# Side-chain swaps in a minibinder against the phosphatase KdsC

A lone phenylalanine on a β-strand is the most distinctive residue of this site, an aromatic ring on a surface otherwise rich in arginines, aspartates and glutamines. The target is 3-deoxy-D-manno-octulosonate 8-phosphate phosphatase KdsC from Sutterellaceae, and the binder is a helical miniprotein of 67 residues. All structures and outcomes here are computed, and none has been checked by experiment.

Target sequence: MSVEDKTKKIKLVVLDVDGVLTDGQIVTGSQGELCKHFDVKDGLGIKMLLAAGIDVVVITGRRSAIVGARLRELGVRDVFQGQSYKKGAFLDLIQARHLDASECACMGDDIPDLPVLQLVGLSCAPADAVDTVLKSVDFVSSRAGGRGAVREMAEKILMSQGVWDDLIDRFYFHPDAPRFR

Starting binder: PLNLFVVAIDYAKDRVSEDEWYALSERLDDKRQEARALGRESDEGMIQYISDNFGDNPVVMEFLASL

This is the structural model for those sequences.
């Protein structure tokens, strides 16, 4: 089954944060986390996935109020932080949503992501993921983590499903059109 | 088998304010992880753990009563 055939089935996307939505740098001061750098093109990709009715789920091993605030700004409701076992959170969620793993995509960059990456119908990695992940995924983005990798994946899914041009038209070329939720 | 903490999060989504829902979701997910670590993964185990930790939350208790 081709990557294009797999993208047509996707109803849910799982994302890591550090090294996927960010470049993987952990910026720490004497009082804890100082900041994270997110990419605005990834942000729009996420909003377009949501507008298409595709669930966006973030599963991260760390806890960060900054992450919570960013994801809420984007309209991402499915946020699981502090997950030492990402596979469990993933399975619990898709069972509650009545989704099959073949209907899910995941982008991950490091070994803790492998248990979910091995289950999903479409496994993805940013260009700068660790070698173990790069060798095991269906699709490697030409972009690095925090530099448009999530955007490229979102475009590939939405273009394959035939909705990308319609979303752009409705969202940005008709200012009185219904807002995406 | 359904994880009742996750179902409770979904149940609450349109039944409380958005601010309340984000806070509640975080609390429910924390307790989901605790319950798994304690082996409370049967329906009865999850129901009891939710009841013990969210007994003061009327929407969560409404969810439990709907089961």
């Amino acid at each position: 089954m081709s990557v294009e055939d797999k993208t047509k089935k996707i109803k849910l996307v799982v994302l890591d944060v550090d090294g996927v939505l960010t470049d993987g740098q952990i910026v720490t001061g004497s009082q804890g986390e100082l900041c994270k750098h997110f990419d605005v093109k990834d942000g729009l990709g996420i909003k377009m996935l949501l507008a298409a009715g595709i669930d966006v789920v973030v599963i991260t091993g760390r806890r960060s109020a900054i992450v919570g605030a960013r994801l809420r700004e984007l309209g991402v409701r499915d946020v699981f932080q502090g997950q030492s076992y990402k596979k469990g959170a993933f399975l619990d969620l898709i069972q509650a949503r009545h989704l099959d793993a073949s209907e899910c995509a995941c982008m991950g960059d490091d070994i803790p992501d492998l248990p979910v990456l091995q289950l999903v119908g479409l496994s993805c990695a940013p260009a700068d993921a660790v070698d173990t992940v790069l060798k095991s995924v269906d699709f490697v983005s030409s972009r690095a983590g925090g530099r448009g990798a999530v955007r490229e994946m979102a475009e590939k899914i939405l273009m394959s499903q035939g909705v990308w041009d319609d979303l752009i038209d409705r969202f940005y070329f008709h200012p009185d059109a219904p807002r995406f939720r | 088998p359904l994880n009742l903490f996750v179902v409770a999060i979904d149940y609450a989504k349109d039944r409380v304010s958005e601010d309340e829902w984000y806070a509640l979701s975080e609390r429910l997910d924390d307790k989901r992880q605790e319950a798994r670590a304690l082996g409370r993964e049967s329906d009865e185990g999850m129901i009891q753990y939710i009841s013990d930790n969210f007994g003061d939350n009327p929407v969560v208790m409404e969810f439990l009563a709907s089961l």

The binder's first helix lies against the target helix carrying Asp92, Leu93, Ala96 and Arg97. Its second helix reaches the target's Arg63, Arg72, Arg77, Gln83 and that phenylalanine, Phe80. Each variant is made from the running best, initially the starting binder, and compared with it. Swaps always refer to binder residues.

## 1. Arg32Ile

The Arg32Ile variant's predicted affinity sinks far below the running best. Arg32, on the second helix, hydrogen-bonds to the target's Gln83, rests against Ala89 and forms a salt bridge with Asp92. Isoleucine is short and nonpolar, and it keeps none of these contacts.

The binder also settles differently. Its Asn3 finds Gln83 and its Phe5 meets Phe80, while its Val6 leaves Ala96. The arginine's reach and charge probably help hold both helices in register, and it stays.

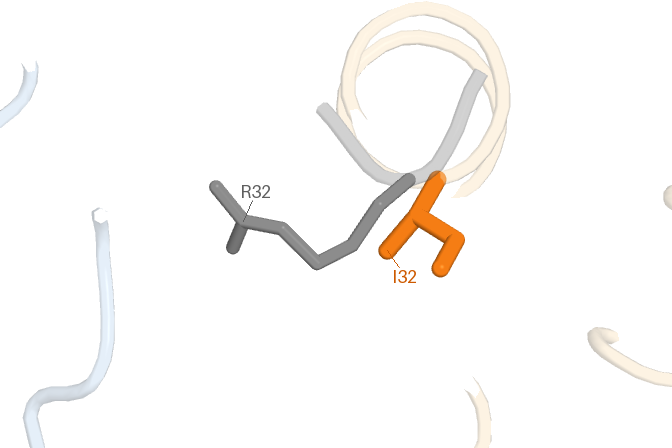
Arg32Ile with the old binder laid onto the new pose, old side chain gray and new one orange; target residues, blue in these close-ups, are too distant to be drawn here. Here and below, any dashes link polar atoms that lie close in one sampled model; the text counts only contacts that most of the models share.

## 2. Leu2His

Relative to the running best, Leu2His is predicted to bind worse. Leu2, at the start of the first helix, leans on the target's Gln95. Histidine keeps that contact, hydrogen-bonds to the Gln95 backbone and also touches Ala96 and His98. These added contacts do not explain the decline, a reminder that touching more of the target need not help. The swap is dropped.

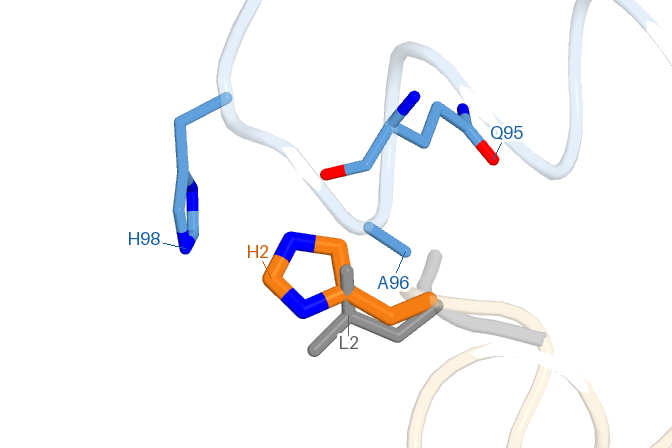
Leu2His beside the target's Gln95, Ala96 and His98.

## 3. Val7Trp + Asp10Tyr + Asp14Ile + Arg32His

Following these swaps, modelled binding is sharply reduced, and no reliable placement on the target emerges. In the running best, Val7 grazes the target's Ala96, and Asp10 pairs with Arg97 while sitting near the like-charged Asp78. Asp14, in the loop after the first helix, just brushes Arg77.

The variant adds bulk to the first helix and removes the charges that pair with Arg97 and Asp92. Losing Arg32 is a plausible cause given variant 1, but the blame cannot be divided. None of the swaps is kept.

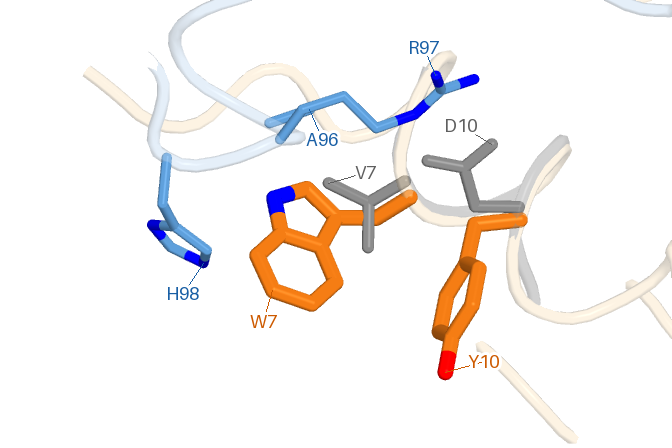
Asp10Tyr and Val7Trp, laid onto the earlier design's pose, with the target's Ala96, Arg97 and His98.

## 4. Ile9Ser

Relative to the running best, Ile9Ser seems to favor complex formation in the model. Position 9 is on the first helix, and neither side chain makes lasting contact with the target.

The differences appear elsewhere. The binder's Glu18 gains a salt bridge to Arg72, and its Asn3 settles against Gln95 and Ala96 as Leu2 leaves Gln95. A smaller residue may let the helices sit a little differently, though the contacts offer no direct explanation. This variant becomes the running best.

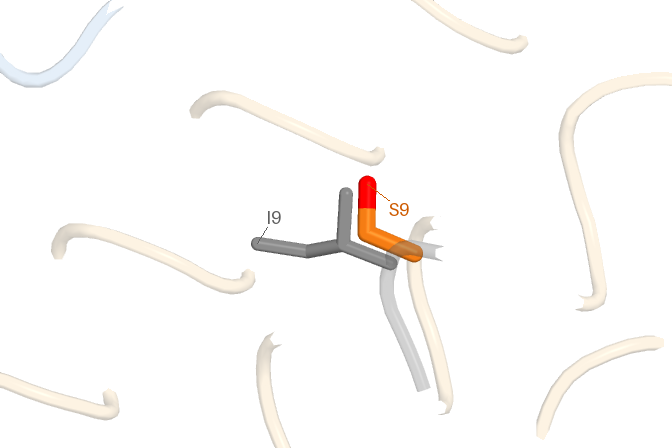
Ile9Ser, with no target residue near enough to be drawn.

## 5. Pro1Met + Asn3Tyr + Asp19Glu + Arg32Tyr

As a result of these swaps, predicted affinity decreases steeply, and the model cannot settle on a bound arrangement. Beforehand, Pro1 and Asn3 touch the target's Gln95, Asn3 also meets Ala96, and Asp19 pairs with Arg72.

Tyrosine at position 32 can donate a hydrogen bond but cannot replace the salt bridge to Asp92. That loss is again a likely suspect, although the other swaps may contribute. The whole set is discarded.

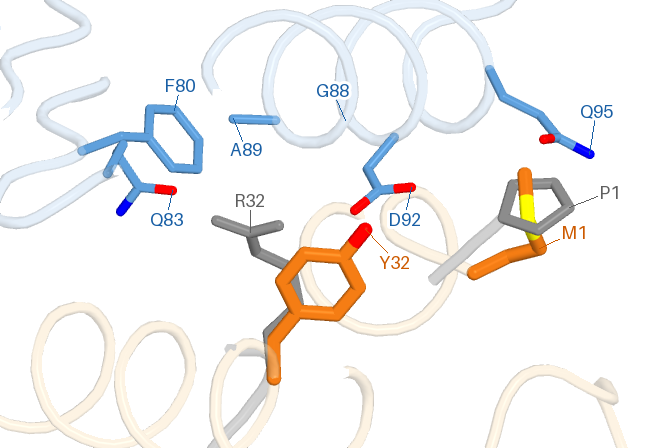
Arg32Tyr and Pro1Met, laid onto the earlier design's pose, with the target's Phe80, Gln83, Ala89, Asp92 and Gln95.

## 6. Asn3Gly

With Asn3Gly, predicted binding stays about where it was. Asparagine lies against the target's Gln95 and Ala96, whereas glycine offers a backbone hydrogen bond to Gln95. Either that bond makes up for the missing side chain or the asparagine contributes little. The running best keeps Asn3.

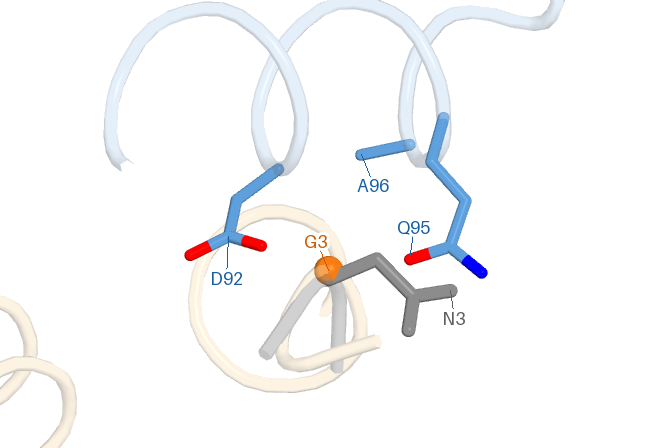
Asn3Gly near the target's Asp92, Gln95 and Ala96.

## 7. Asn3Tyr + Val6Ile + Asp19Glu + Asp29Thr

This variant's predicted affinity stays roughly level with the running best. Tyr3 extends the asparagine's contacts to the target's Asp92, and Ile6 sits against Asp92, Leu93 and Ala96 just as valine does.

On the second helix, Glu19 fails to keep the aspartate's salt bridge to Arg72, and the neighboring Glu18 loses its own. Thr29 still touches Phe80 but gives up the hydrogen bond to Gln83. Gains on one helix may offset losses on the other, or each change may matter little. Nothing is carried forward.

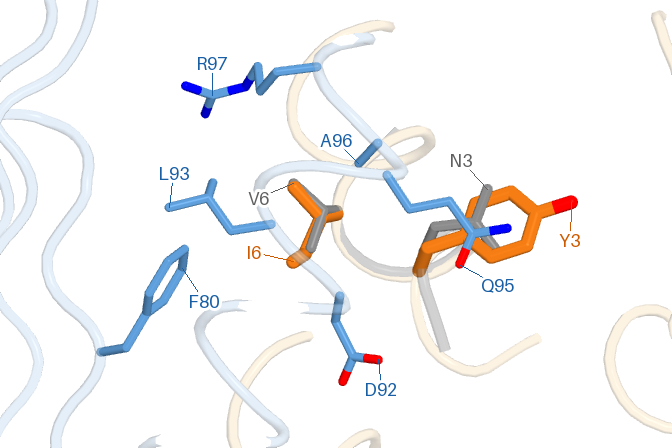
Val6Ile and Asn3Tyr with the target's Phe80, Asp92, Leu93, Gln95, Ala96 and Arg97.

## 8. Val6Ala

Relative to the running best, Val6Ala is predicted to bind far worse, with no dependable docked structure. Val6 nestles among the target's Asp92, Leu93 and Ala96, and alanine probably leaves that largely nonpolar patch underfilled. Since isoleucine is accommodated in variant 7, the position seems to need a hydrophobic side chain of at least valine's size. Val6 stays.

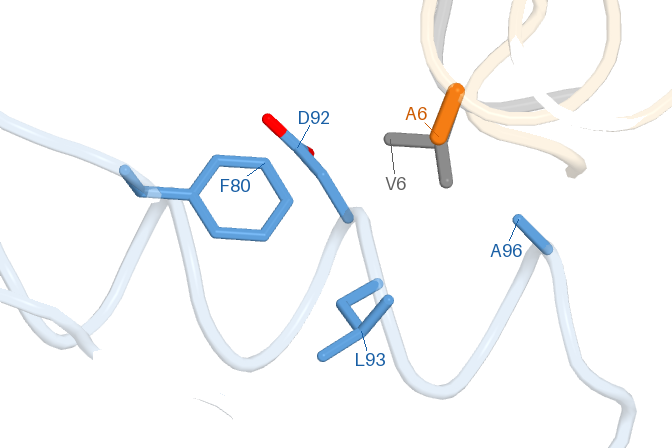
Val6Ala, laid onto the earlier design's pose, facing the target's Phe80, Asp92, Leu93 and Ala96.

## 9. Arg32Ile

Following Arg32Ile, now made alongside Ser9, modelled binding is greatly reduced. The links from position 32 to the target's Gln83, Ala89 and Asp92 vanish, and the binder moves much as in variant 1, with Phe5 meeting Phe80 and Val6 leaving Ala96. The same result in both backgrounds strengthens the case for arginine, which is retained.

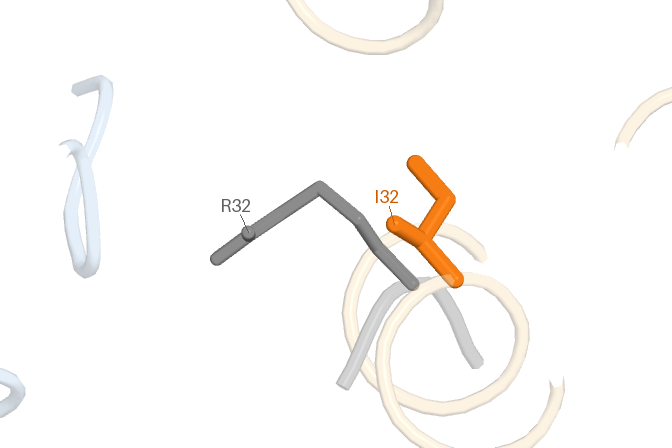
Arg32Ile with the old binder laid onto the new pose and no target residue close enough to be drawn.

## 10. Tyr22Val

In the prediction, Tyr22Val strongly disfavors complex formation, leaving no trustworthy binding mode. Tyr22, on the second helix, lies against the target's Arg72 and Arg77. An aromatic ring suits such neighbors, offering a broad face to their long side chains and positive tips. Valine probably cannot span the gap, and its β-branching is less comfortable in a helix. The swap is rejected.

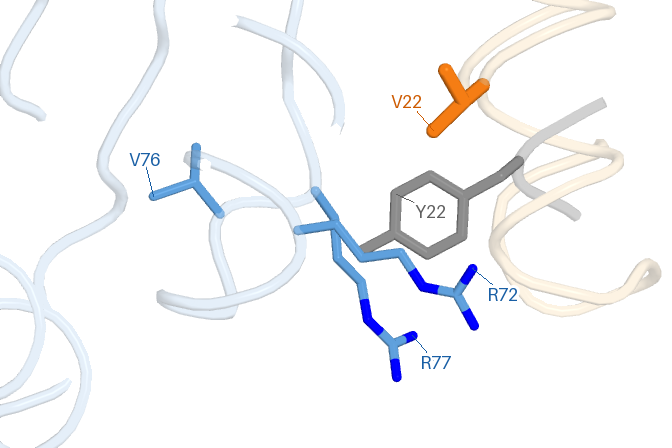
Tyr22Val with the target's Arg72, Val76 and Arg77.

## 11. Gln33Thr

As a result of Gln33Thr, expected affinity decreases sharply, and the binder's position becomes uncertain. Gln33 reaches from the second helix to hydrogen-bond with the backbone of the target's Gln81 and lie against Gln83. Threonine is also polar, but it is probably too short to do the same, and its branching may strain the helix. Gln33 remains.

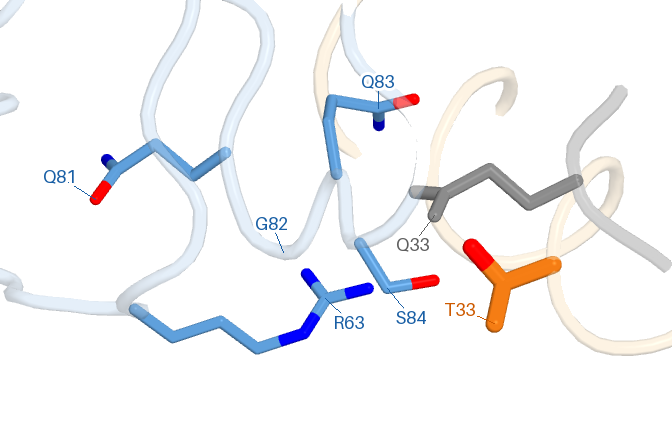
Gln33Thr near the target's Arg63, Gln81, Gly82, Gln83 and Ser84.

## 12. Glu18Phe + Arg32Asn

With Glu18Phe + Arg32Asn, predicted binding goes down a long way, and no convincing complex forms. Glu18 normally pairs with the target's Arg72 and Arg32 with Asp92, so the variant removes charge partners at both ends of the second helix. Losing Arg32 could be enough, which leaves the effect of Phe18 unknown. Both swaps are dropped.

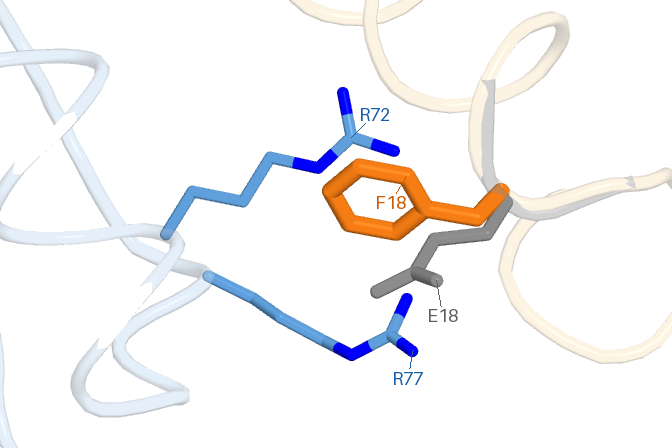
Glu18Phe, laid onto the earlier design's pose, with the target's Arg72 and Arg77.

## 13. Lys13Glu

The Lys13Glu variant's predicted affinity falls far below the running best, without a credible bound structure. Lys13, at the end of the first helix, lies alongside the target's Arg77, so a negative charge might look like a better match.

However, the target's Asp78 is next door, as are the binder's own Asp10 and Asp14. Glutamate may crowd too much negative charge together while shortening the stretch of side chain that meets Arg77. Lysine stays.

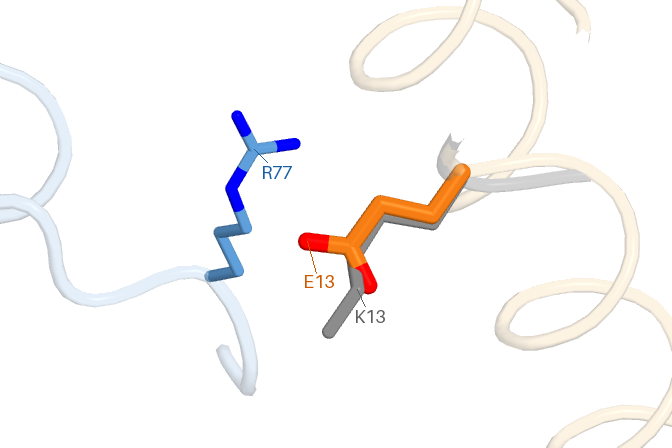
Lys13Glu, laid onto the earlier design's pose, beside the target's Arg77.

## 14. Trp21Tyr + Arg40Leu

Relative to the running best, Trp21Tyr + Arg40Leu is predicted to bind better. Tyr21 keeps the tryptophan's contact with the target's Arg77 and adds a hydrogen bond to that residue's backbone. Position 40, in a loop, stays clear of the target with either side chain.

Nearby, the binder's Lys13 now pairs with Asp78, Asp14 pairs with Arg77, and Tyr22 hydrogen-bonds to the Val76 backbone, although Glu18 loses its salt bridge to Arg72. The smaller ring may allow a closer fit around Arg77, but neither swap is tested alone. Both enter the running best.

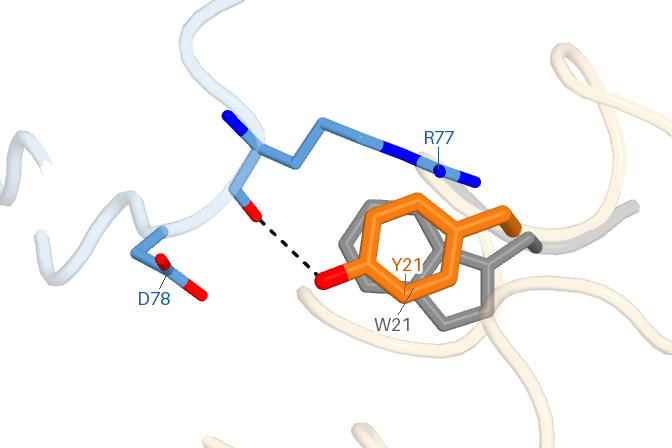
Trp21Tyr with the target's Arg77 and Asp78.

## 15. Leu2Ala + Asn3Tyr + Val7Lys + Gly45Glu

Following these swaps, modelled binding is enhanced. Lys7 keeps the valine's contact with the target's Ala96 and reaches on to hydrogen-bond with His98. Tyr3 covers Asp92, Gln95 and Ala96, as the asparagine does in the running best. Position 2 only skims Asp92 before and after, and position 45, on the third helix, makes no lasting target contact.

Elsewhere, Glu18 regains its salt bridge to Arg72, while Gln33 loses its bond to the Gln81 backbone. The His98 bond could help, and glutamate usually supports a helix better than glycine, but no swap can be credited individually. All are kept.

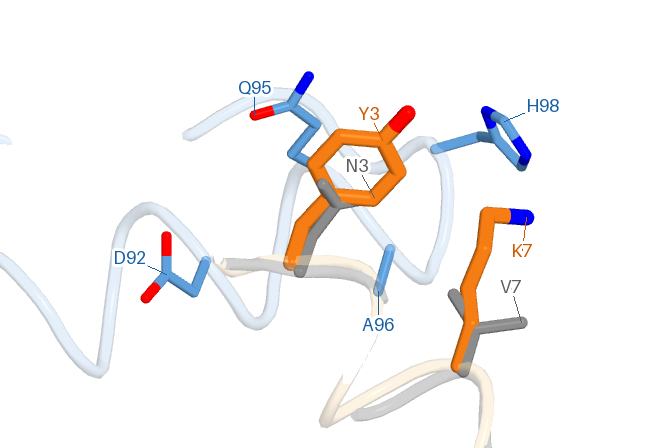
Asn3Tyr and Val7Lys with the target's Asp92, Gln95, Ala96 and His98.

## What this target wants from a binder

Variant 15 is the best design overall, with a confidently modelled interface and predicted binding far better than the starting binder's. It carries Leu2Ala + Asn3Tyr + Val7Lys + Ile9Ser + Trp21Tyr + Arg40Leu + Gly45Glu.

Final binder: PAYLFVKASDYAKDRVSEDEYYALSERLDDKRQEARALGLESDEEMIQYISDNFGDNPVVMEFLASL

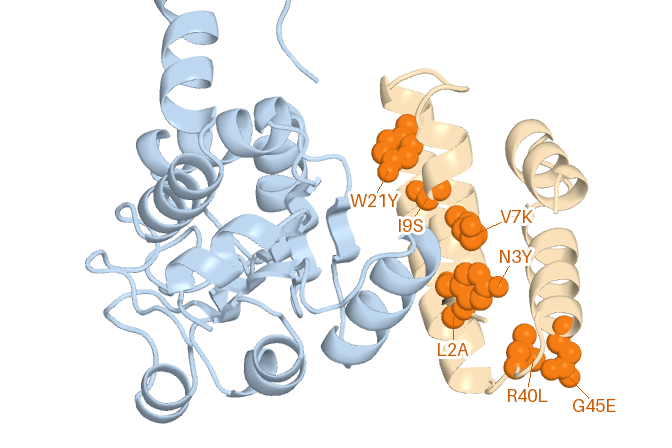
The whole final complex, with the target pale blue, the binder pale orange and side chains that differ from the start as orange spheres.

On the first helix, the predictions favor valine or a similar hydrophobic residue at binder position 6, against the target's Phe80, Leu93 and Ala96, and lysine at 13, by Arg77 and Asp78. On the second, they favor a tyrosine ring at 22 against Arg72 and Arg77, glutamine at 33 beside Gln83, and arginine at 32 linking Gln83 to Asp92.

Around that core, the best model meets the target's arginines with acidic residues: Asp10 for Arg97, Asp14 for Arg77, Glu18 and Asp19 for Arg72, and Glu26 and Asp30 for Arg63. These pairings are not tested singly, and Tyr21 and Lys7 are likewise favored only as parts of combinations. Position 3 looks permissive, and serine is preferred to isoleucine at 9 despite lying off the interface.

The predictions argue against shortening the side chains at 6, 22, 32 or 33, reversing the charge at 13, or putting histidine at 2.